# Nanobody changes against a thioesterase domain-containing protein

The target is a thioesterase domain-containing protein from a marine sediment metagenome.

Target sequence: MEIEDYTEVHVRAEDVDFMSIVHFNEYLNYFDFGFVSITSKLNFNVFESVKNGIVFPVKKVEIEYANSAIFGDIIKVHSRLLKIGNTSMTFAHECYRKSDNVLLTKGVMVRLIMDMNTNKLIKITEFFKHLI

Starting nanobody, numbered sequentially along its chain: QVQLQESGGGLVQAGGSLRLSCTYSGQISSIYMMGWFRQAPGKERETVATIEIRHGIAQYADAVKGRFTISRDNAKDTVYLEMNSLKPEDTAVYYCASLSRISGGYFDQNWGQGTQVTVSS

The two are predicted to dock like this:
Amino acid sequence: MEIEDYTEVHVRAEDVDFMSIVHFNEYLNYFDFGFVSITSKLNFNVFESVKNGIVFPVKKVEIEYANSAIFGDIIKVHSRLLKIGNTSMTFAHECYRKSDNVLLTKGVMVRLIMDMNTNKLIKITEFFKHLI
Amino acid sequence: QVQLQESGGGLVQAGGSLRLSCTYSGQISSIYMMGWFRQAPGKERETVATIEIRHGIAQYADAVKGRFTISRDNAKDTVYLEMNSLKPEDTAVYYCASLSRISGGYFDQNWGQGTQVTVSS
Repeated sequence: MEIEDYTEVHVRAEDVDFMSIVHFNEYLNYFDFGFVSITSKLNFNVFESVKNGIVFPVKKVEIEYANSAIFGDIIKVHSRLLKIGNTSMTFAHECYRKSDNVLLTKGVMVRLIMDMNTNKLIKITEFFKHLI
Repeated sequence: QVQLQESGGGLVQAGGSLRLSCTYSGQISSIYMMGWFRQAPGKERETVATIEIRHGIAQYADAVKGRFTISRDNAKDTVYLEMNSLKPEDTAVYYCASLSRISGGYFDQNWGQGTQVTVSS
């Protein structure tokens, strides 16, 4: 069963650089919004996880840039759960311009599951047992 | 550190409306998300709505979808919860909370003291 989600982001003036296009690092924030959005499909919430001392630091990012976006564009962020490791989750994120469905960026993010108080990794089975 | 102040709670009849406000101050440049949470007597605190501060991306609990709206006014450093078509089961203490990014991909949370919402039948 495939777990995926969609969310929309409005490009802000603060998001663009001196070339009047979205600065490359802002796409990582857009991916992060995709992560926050897809957590509801995984039956957890970032606020509740942090309350319980659990965080999801990024271990690895791979990203490719295909086309530019500008202030005023609406970006559709498509997120998918690619795989579940022992103490990690891997997500695919793709950003499309809503007006014409052109691919802007795509990437893969690996997120750890970590106890923020002990700095120890948490097994996926223990994490989901706590939620379900 | 982030300081949060809720306001706007009160008593309202079923079917009525109420607007909660949460003003934030302190180290607000690091705030990533804000949220409204609620706790009814004898129940655990539950998520009502969250909003990403820079872009206004909102999420809602199923129980409030279509009735509640979370919004922000970055010029006033304030997040709102517009509550419409209120039901007695919406009776709870409502808390505002912030989630700030800190180094290493970690987050820091701050919570308000809460504001009572009571919906009479």

All structures and binding effects here are computed and would need confirming by experiment.

## p.Leu99Asn and p.Tyr106His

In the binder's CDR3, Leu99 rests against target Val46, Phe47 and Val50, while Tyr106 touches target Val55 and Met116 and hydrogen-bonds to Asn119. Is this variant weaker or stronger?

Much weaker, by prediction, so the starting design remains the incumbent. No reliable pose emerges. Lost hydrophobic contact at either position could be responsible.

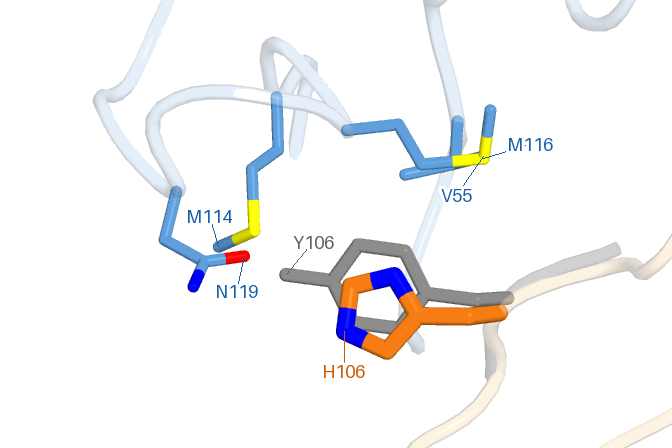
The p.Tyr106His change, old side chain gray and new orange, with target Val55, Met114, Met116 and Asn119 in blue. Only one of the repeated predictions is pictured each time, with dashes for its possible hydrogen bonds; the discussion ignores those that don't recur across predictions.

## p.Ala97Thr and p.Tyr106Asp

CDR3's Ala97 touches target Phe47, and Tyr106 meets target Val55, Met116 and Asn119. Do these changes favour binding or disfavour it?

They disfavour it in the model, which cannot place the variant confidently. Crowding by threonine or a charge beside nonpolar residues might explain this.

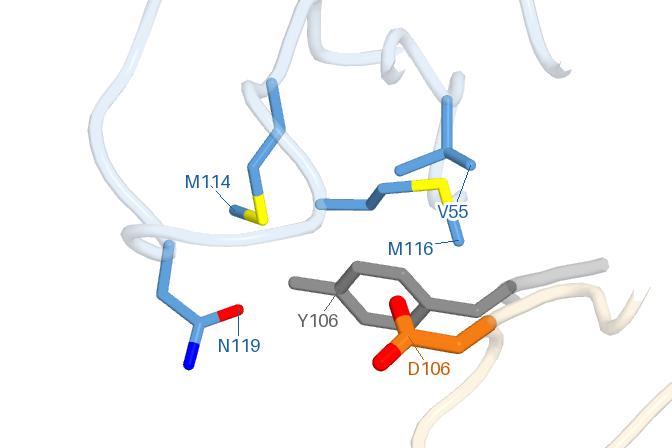
The p.Tyr106Asp change with target Val55, Met114, Met116 and Asn119.

## p.Gly104Ser

Gly104 in CDR3 has no consistent target contact. Is binding better with serine, or not?

Not better; predicted binding is about unchanged, and the incumbent stays. Serine grazes target Pro57 and Val58, while binder Gln109 loses its hydrogen bond to the target backbone.

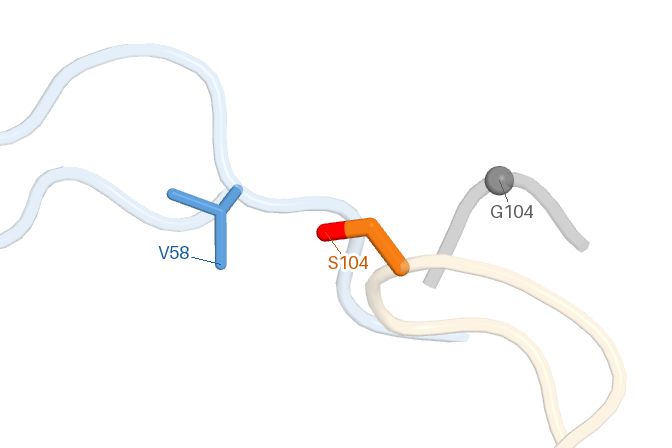
The p.Gly104Ser change near target Val58, with the old binder overlaid on the new pose.

## p.Gly35Ser, p.Ile57Thr and p.Leu99Val

Gly35 (CDR1) brushes target Phe47, Ile57 (CDR2) touches target Val9 and Phe33, and Leu99 covers target Val46, Phe47 and Val50. Is the triple variant weaker or stronger?

Far weaker, as computed, with no dependable pose. Added bulk at 35, polarity at 57 or shorter reach at 99 could each contribute.

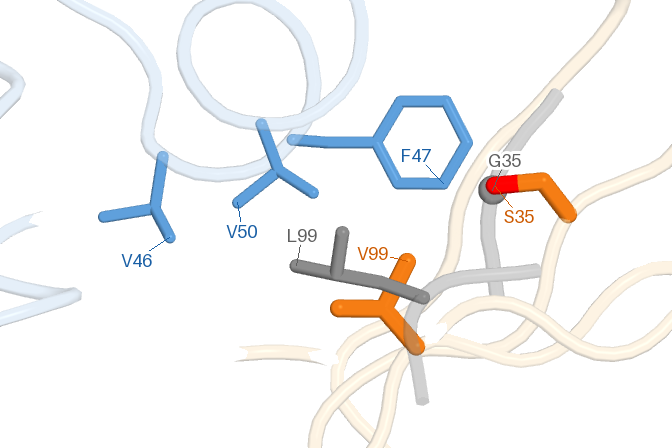
The p.Leu99Val and p.Gly35Ser changes with target Val46, Phe47 and Val50.

## p.Asp108Ser

Asp108 in CDR3 makes no lasting target contact. Does serine favour binding or disfavour it?

Neither, the prediction suggests, so the starting design stays. Serine also finds no steady partner, which may be why removing the charge matters little.

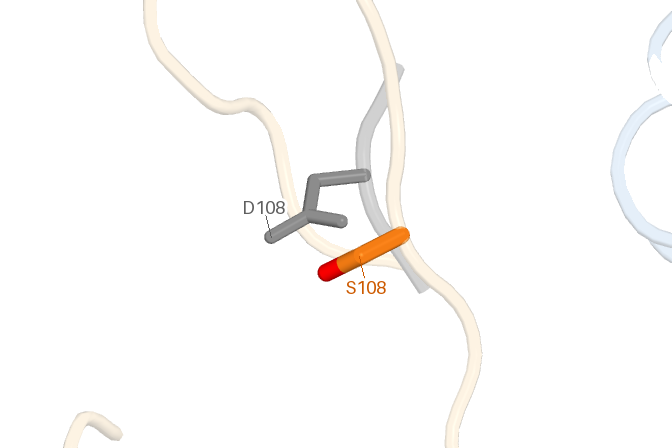
The p.Asp108Ser change, with no target residue near enough to draw.

## p.Tyr32Thr, p.Met33Val and p.Gly105Tyr

In CDR1, Tyr32 hydrogen-bonds to target Asp32 and touches target Phe33, while Met33 meets target Val36 and Phe47. CDR3's Gly105 has no regular contact. Is binding better after these changes, or not?

Not. It is predicted to be far worse, and the pose is uncertain. Shorter CDR1 side chains may leave gaps, or the new tyrosine may fit poorly.

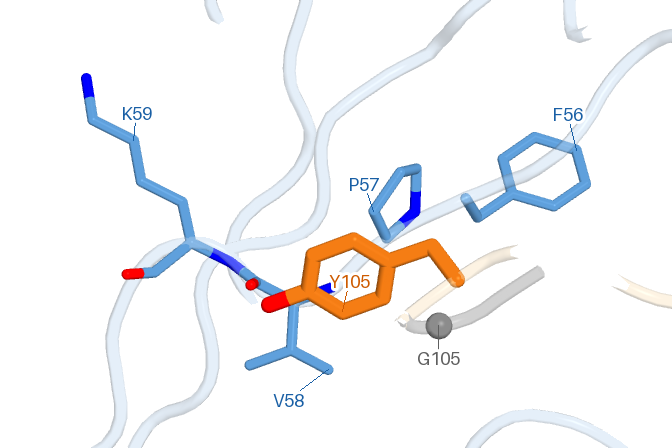
The p.Gly105Tyr change, overlaid on the earlier pose, with target Phe56, Pro57, Val58 and Lys59.

## p.Gly104Ser, p.Asp108Ser and p.Gln109Ala

Of these CDR3 residues, only Gln109 steadily engages the target, touching its Val50 and Lys51 and hydrogen-bonding to its Phe47 backbone. Weaker or stronger with all three changes?

Much stronger, by prediction, and this becomes the incumbent. Ala109 keeps only target Val50, Ser108 grazes that residue, and Ser104 has no stable contact. Each serine is neutral alone, which implicates the alanine or the combination, but the contacts do not explain the gain.

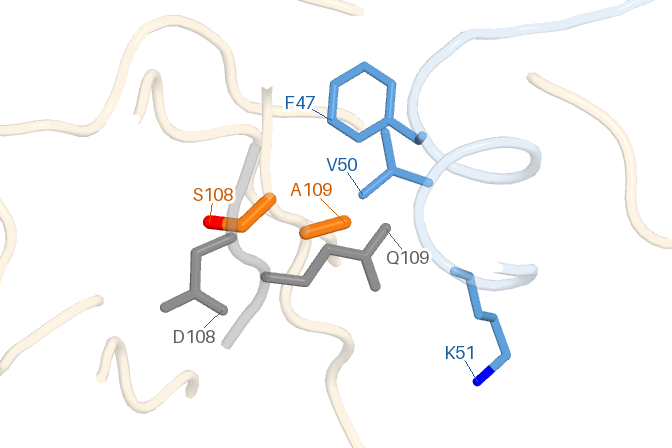
The p.Gln109Ala and p.Asp108Ser changes with target Phe47, Val50 and Lys51.

## p.His55Tyr and p.Arg101Ser

His55 (CDR2) touches target Val9 and Arg12 and hydrogen-bonds to Asp15. Arg101 (CDR3) forms a hydrogen bond with target Asn29 and a salt bridge with Asp32. Does replacing both favour binding or disfavour it?

It disfavours predicted binding. Tyr55 keeps histidine's contacts and adds packing against target Asp15, Tyr30 and Phe33, but Ser101 holds nothing. Losing arginine's polar links plausibly outweighs the extra packing.

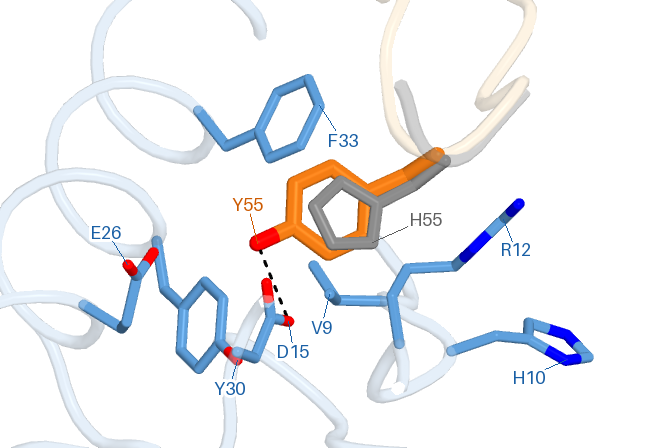
The p.His55Tyr change with target residues including Val9, Arg12, Asp15, Tyr30 and Phe33.

## p.Leu99Tyr

The incumbent's Leu99 lies against target Val46 and Phe47. Is binding better with tyrosine, or not?

Not. Modelled binding is far worse, although tyrosine also reaches target Val50, and binder His55 and Ile57 gain target Tyr30 and Glu8, respectively. The contacts do not explain this; perhaps the ring distorts a snug fit.

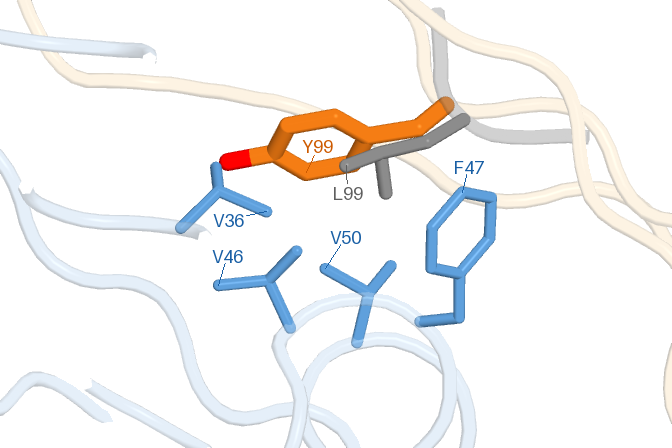
The p.Leu99Tyr change with target Val36, Val46, Phe47 and Val50.

## p.Arg54Lys and p.Tyr106Glu

The backbone of Arg54 (CDR2) hydrogen-bonds to target Arg12, and Tyr106 now touches target Val55 and Pro57. Weaker or stronger with both replaced?

Neither, by prediction, and the incumbent stays. Those contacts persist, and Lys54 adds packing against target Glu14 and salt bridges to Asp15 and Glu26. Binder His55 gains packing against target Asp15, as does binder Phe107 against target Phe35 and Val36. Lysine suits the acidic patch, but glutamate's nonpolar surroundings may offset that.

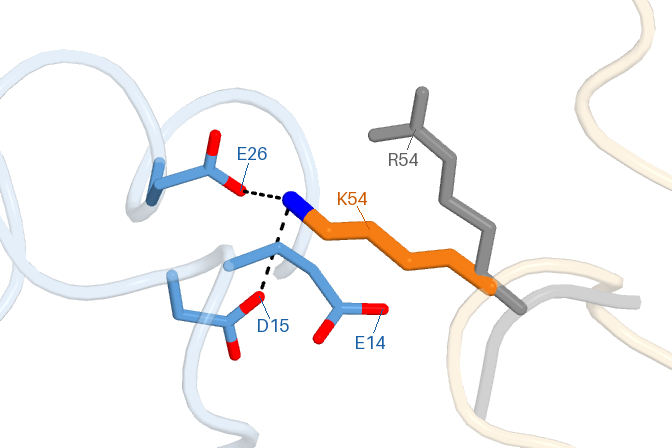
The p.Arg54Lys change with target Glu14, Asp15 and Glu26.

## p.Gly35Tyr

Gly35 in CDR1 only skims target Phe47. Does tyrosine favour binding or disfavour it?

It strongly disfavours computed binding, and no trustworthy pose results. There is probably no room for a ring here.

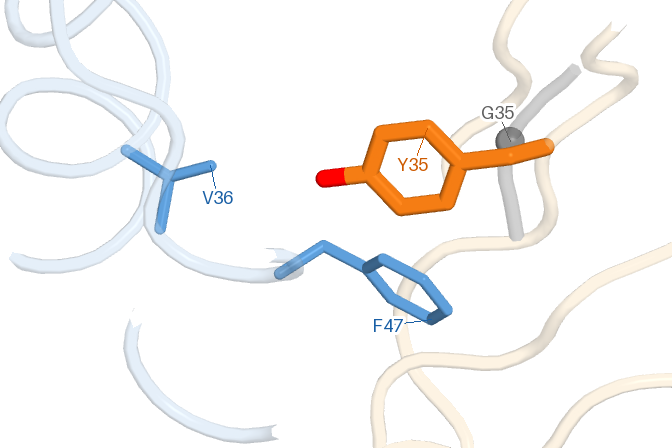
The p.Gly35Tyr change with target Val36 and Phe47.

## p.Tyr32Phe

CDR1's Tyr32 now lies against target Asp32 and Phe33 and hydrogen-bonds to the target backbone at Asn29 and Phe33. Is binding better without its hydroxyl, or not?

Better, yes, in the model, and this variant becomes the incumbent. Phe32 keeps the packing without the hydrogen bonds, suggesting that they do not repay the cost of burying a hydroxyl. Binder His55 and Phe107 gain the same contacts as in the neutral Lys54 variant.

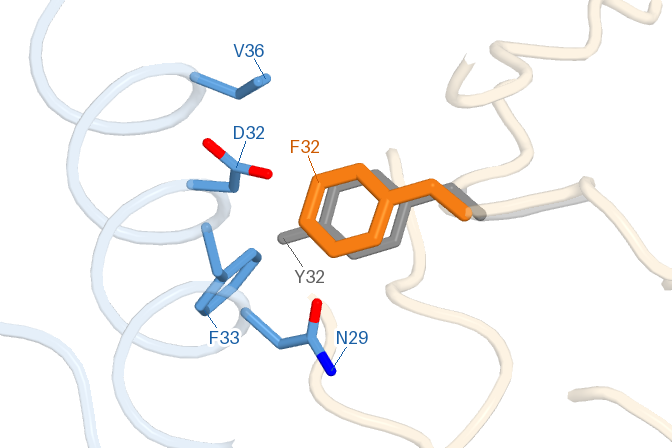
The p.Tyr32Phe change with target Asn29, Asp32, Phe33 and Val36.

## p.Leu99Phe

Binder Leu99 still touches target Val46 and Phe47. Weaker or stronger with phenylalanine?

Far weaker, as predicted, with no convincing pose. Both aromatic replacements fare badly, so ring size or shape is a likelier problem than tyrosine's hydroxyl.

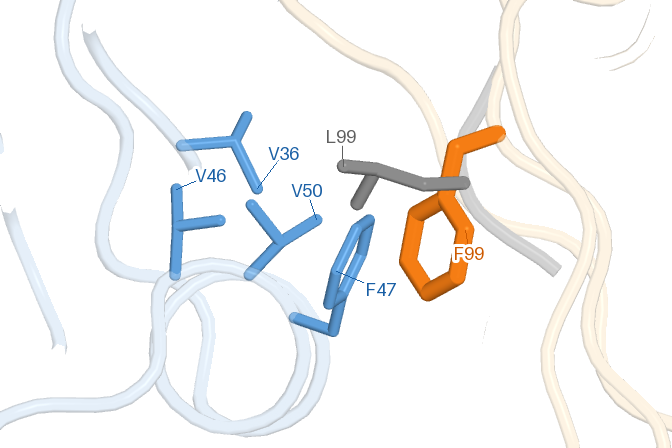
The p.Leu99Phe change with target Val36, Val46, Phe47 and Val50.

## p.Phe32Leu

Binder Phe32 rests against target Asp32 and Phe33. Does leucine favour binding or disfavour it?

It heavily disfavours modelled binding. Leu32 merely brushes target Val36. Binder Thr47 and His55 gain hydrogen bonds to target Asn45 and His10, respectively, but CDR2 loses packing against target Val9, Glu14 and Asp15. A flat ring seems to seat the binder in a way leucine cannot.

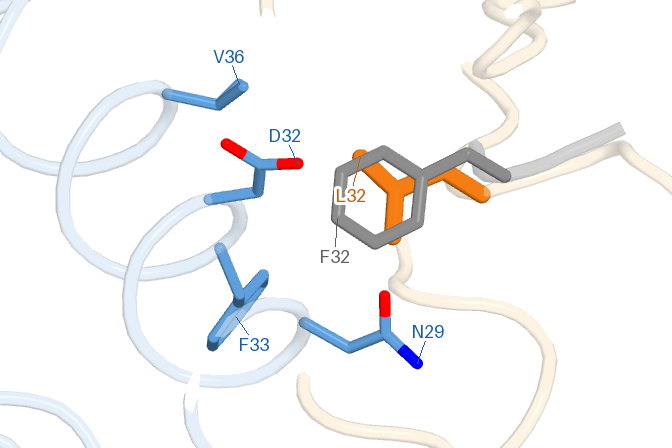
The p.Phe32Leu change with target Asn29, Asp32, Phe33 and Val36.

## p.Met33Ile and p.Gly105Arg

Met33 (CDR1) now touches target Phe33 and Val36, while Gly105 (CDR3) skims target Phe56, Val58 and Arg111. Is binding better after both changes, or not?

Better, yes, by prediction, and both are kept. Ile33 adds target Phe47 to methionine's contacts. Arg105 lies against target Pro57 and hydrogen-bonds to the Val58 backbone, partly through its own backbone. Binder Leu99 gains target Val36. Fuller hydrophobic packing, an anchored loop or both may account for the gain.

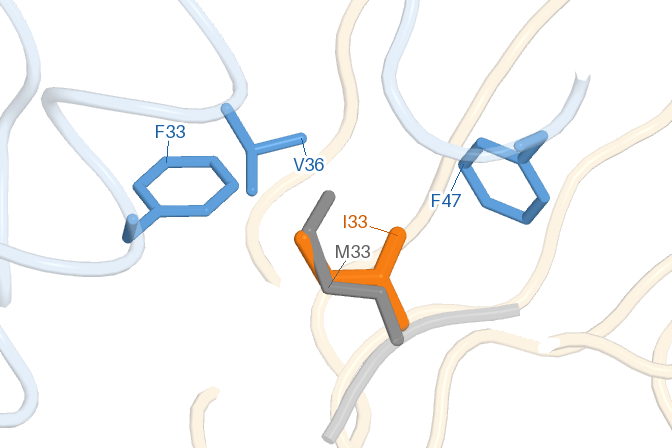
The p.Met33Ile change with target Phe33, Val36 and Phe47.

## What the predictions favour

The best design carries p.Tyr32Phe, p.Met33Ile, p.Gly104Ser, p.Gly105Arg, p.Asp108Ser and p.Gln109Ala. Its interface is modelled confidently, and it is predicted to bind far better than the starting nanobody.

Final sequence: QVQLQESGGGLVQAGGSLRLSCTYSGQISSIFIMGWFRQAPGKERETVATIEIRHGIAQYADAVKGRFTISRDNAKDTVYLEMNSLKPEDTAVYYCASLSRISSRYFSANWGQGTQVTVSS

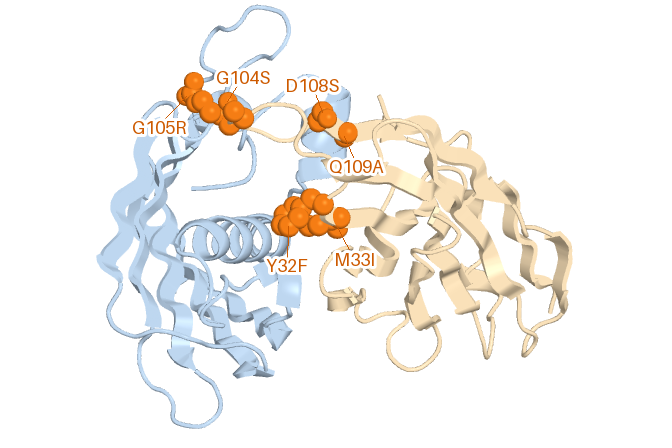
The final complex, target pale blue and binder pale orange, with changed side chains as orange spheres.

The predictions favour closely fitted nonpolar side chains over target Phe33, Val36, Val46 and Phe47. On the binder, that means phenylalanine at 32 and leucine at 99, supported by Ile33, Ile57 and framework Phe37 and Trp111, with small residues at 35, 97 and 109.

Around this core, the model pairs binder Arg101 with target Asp32, a positive residue at binder position 54 with target Asp15 and Glu26, and binder Arg105 with the target's Val58 backbone. The preferences at 32, 35 and 99 are the firmest, since single changes support them.

The predictions argue against rings at binder positions 35 and 99, against removing the ring at 32 and, more tentatively, against giving up Arg101. Extra contacts alone are no assurance of better predicted binding.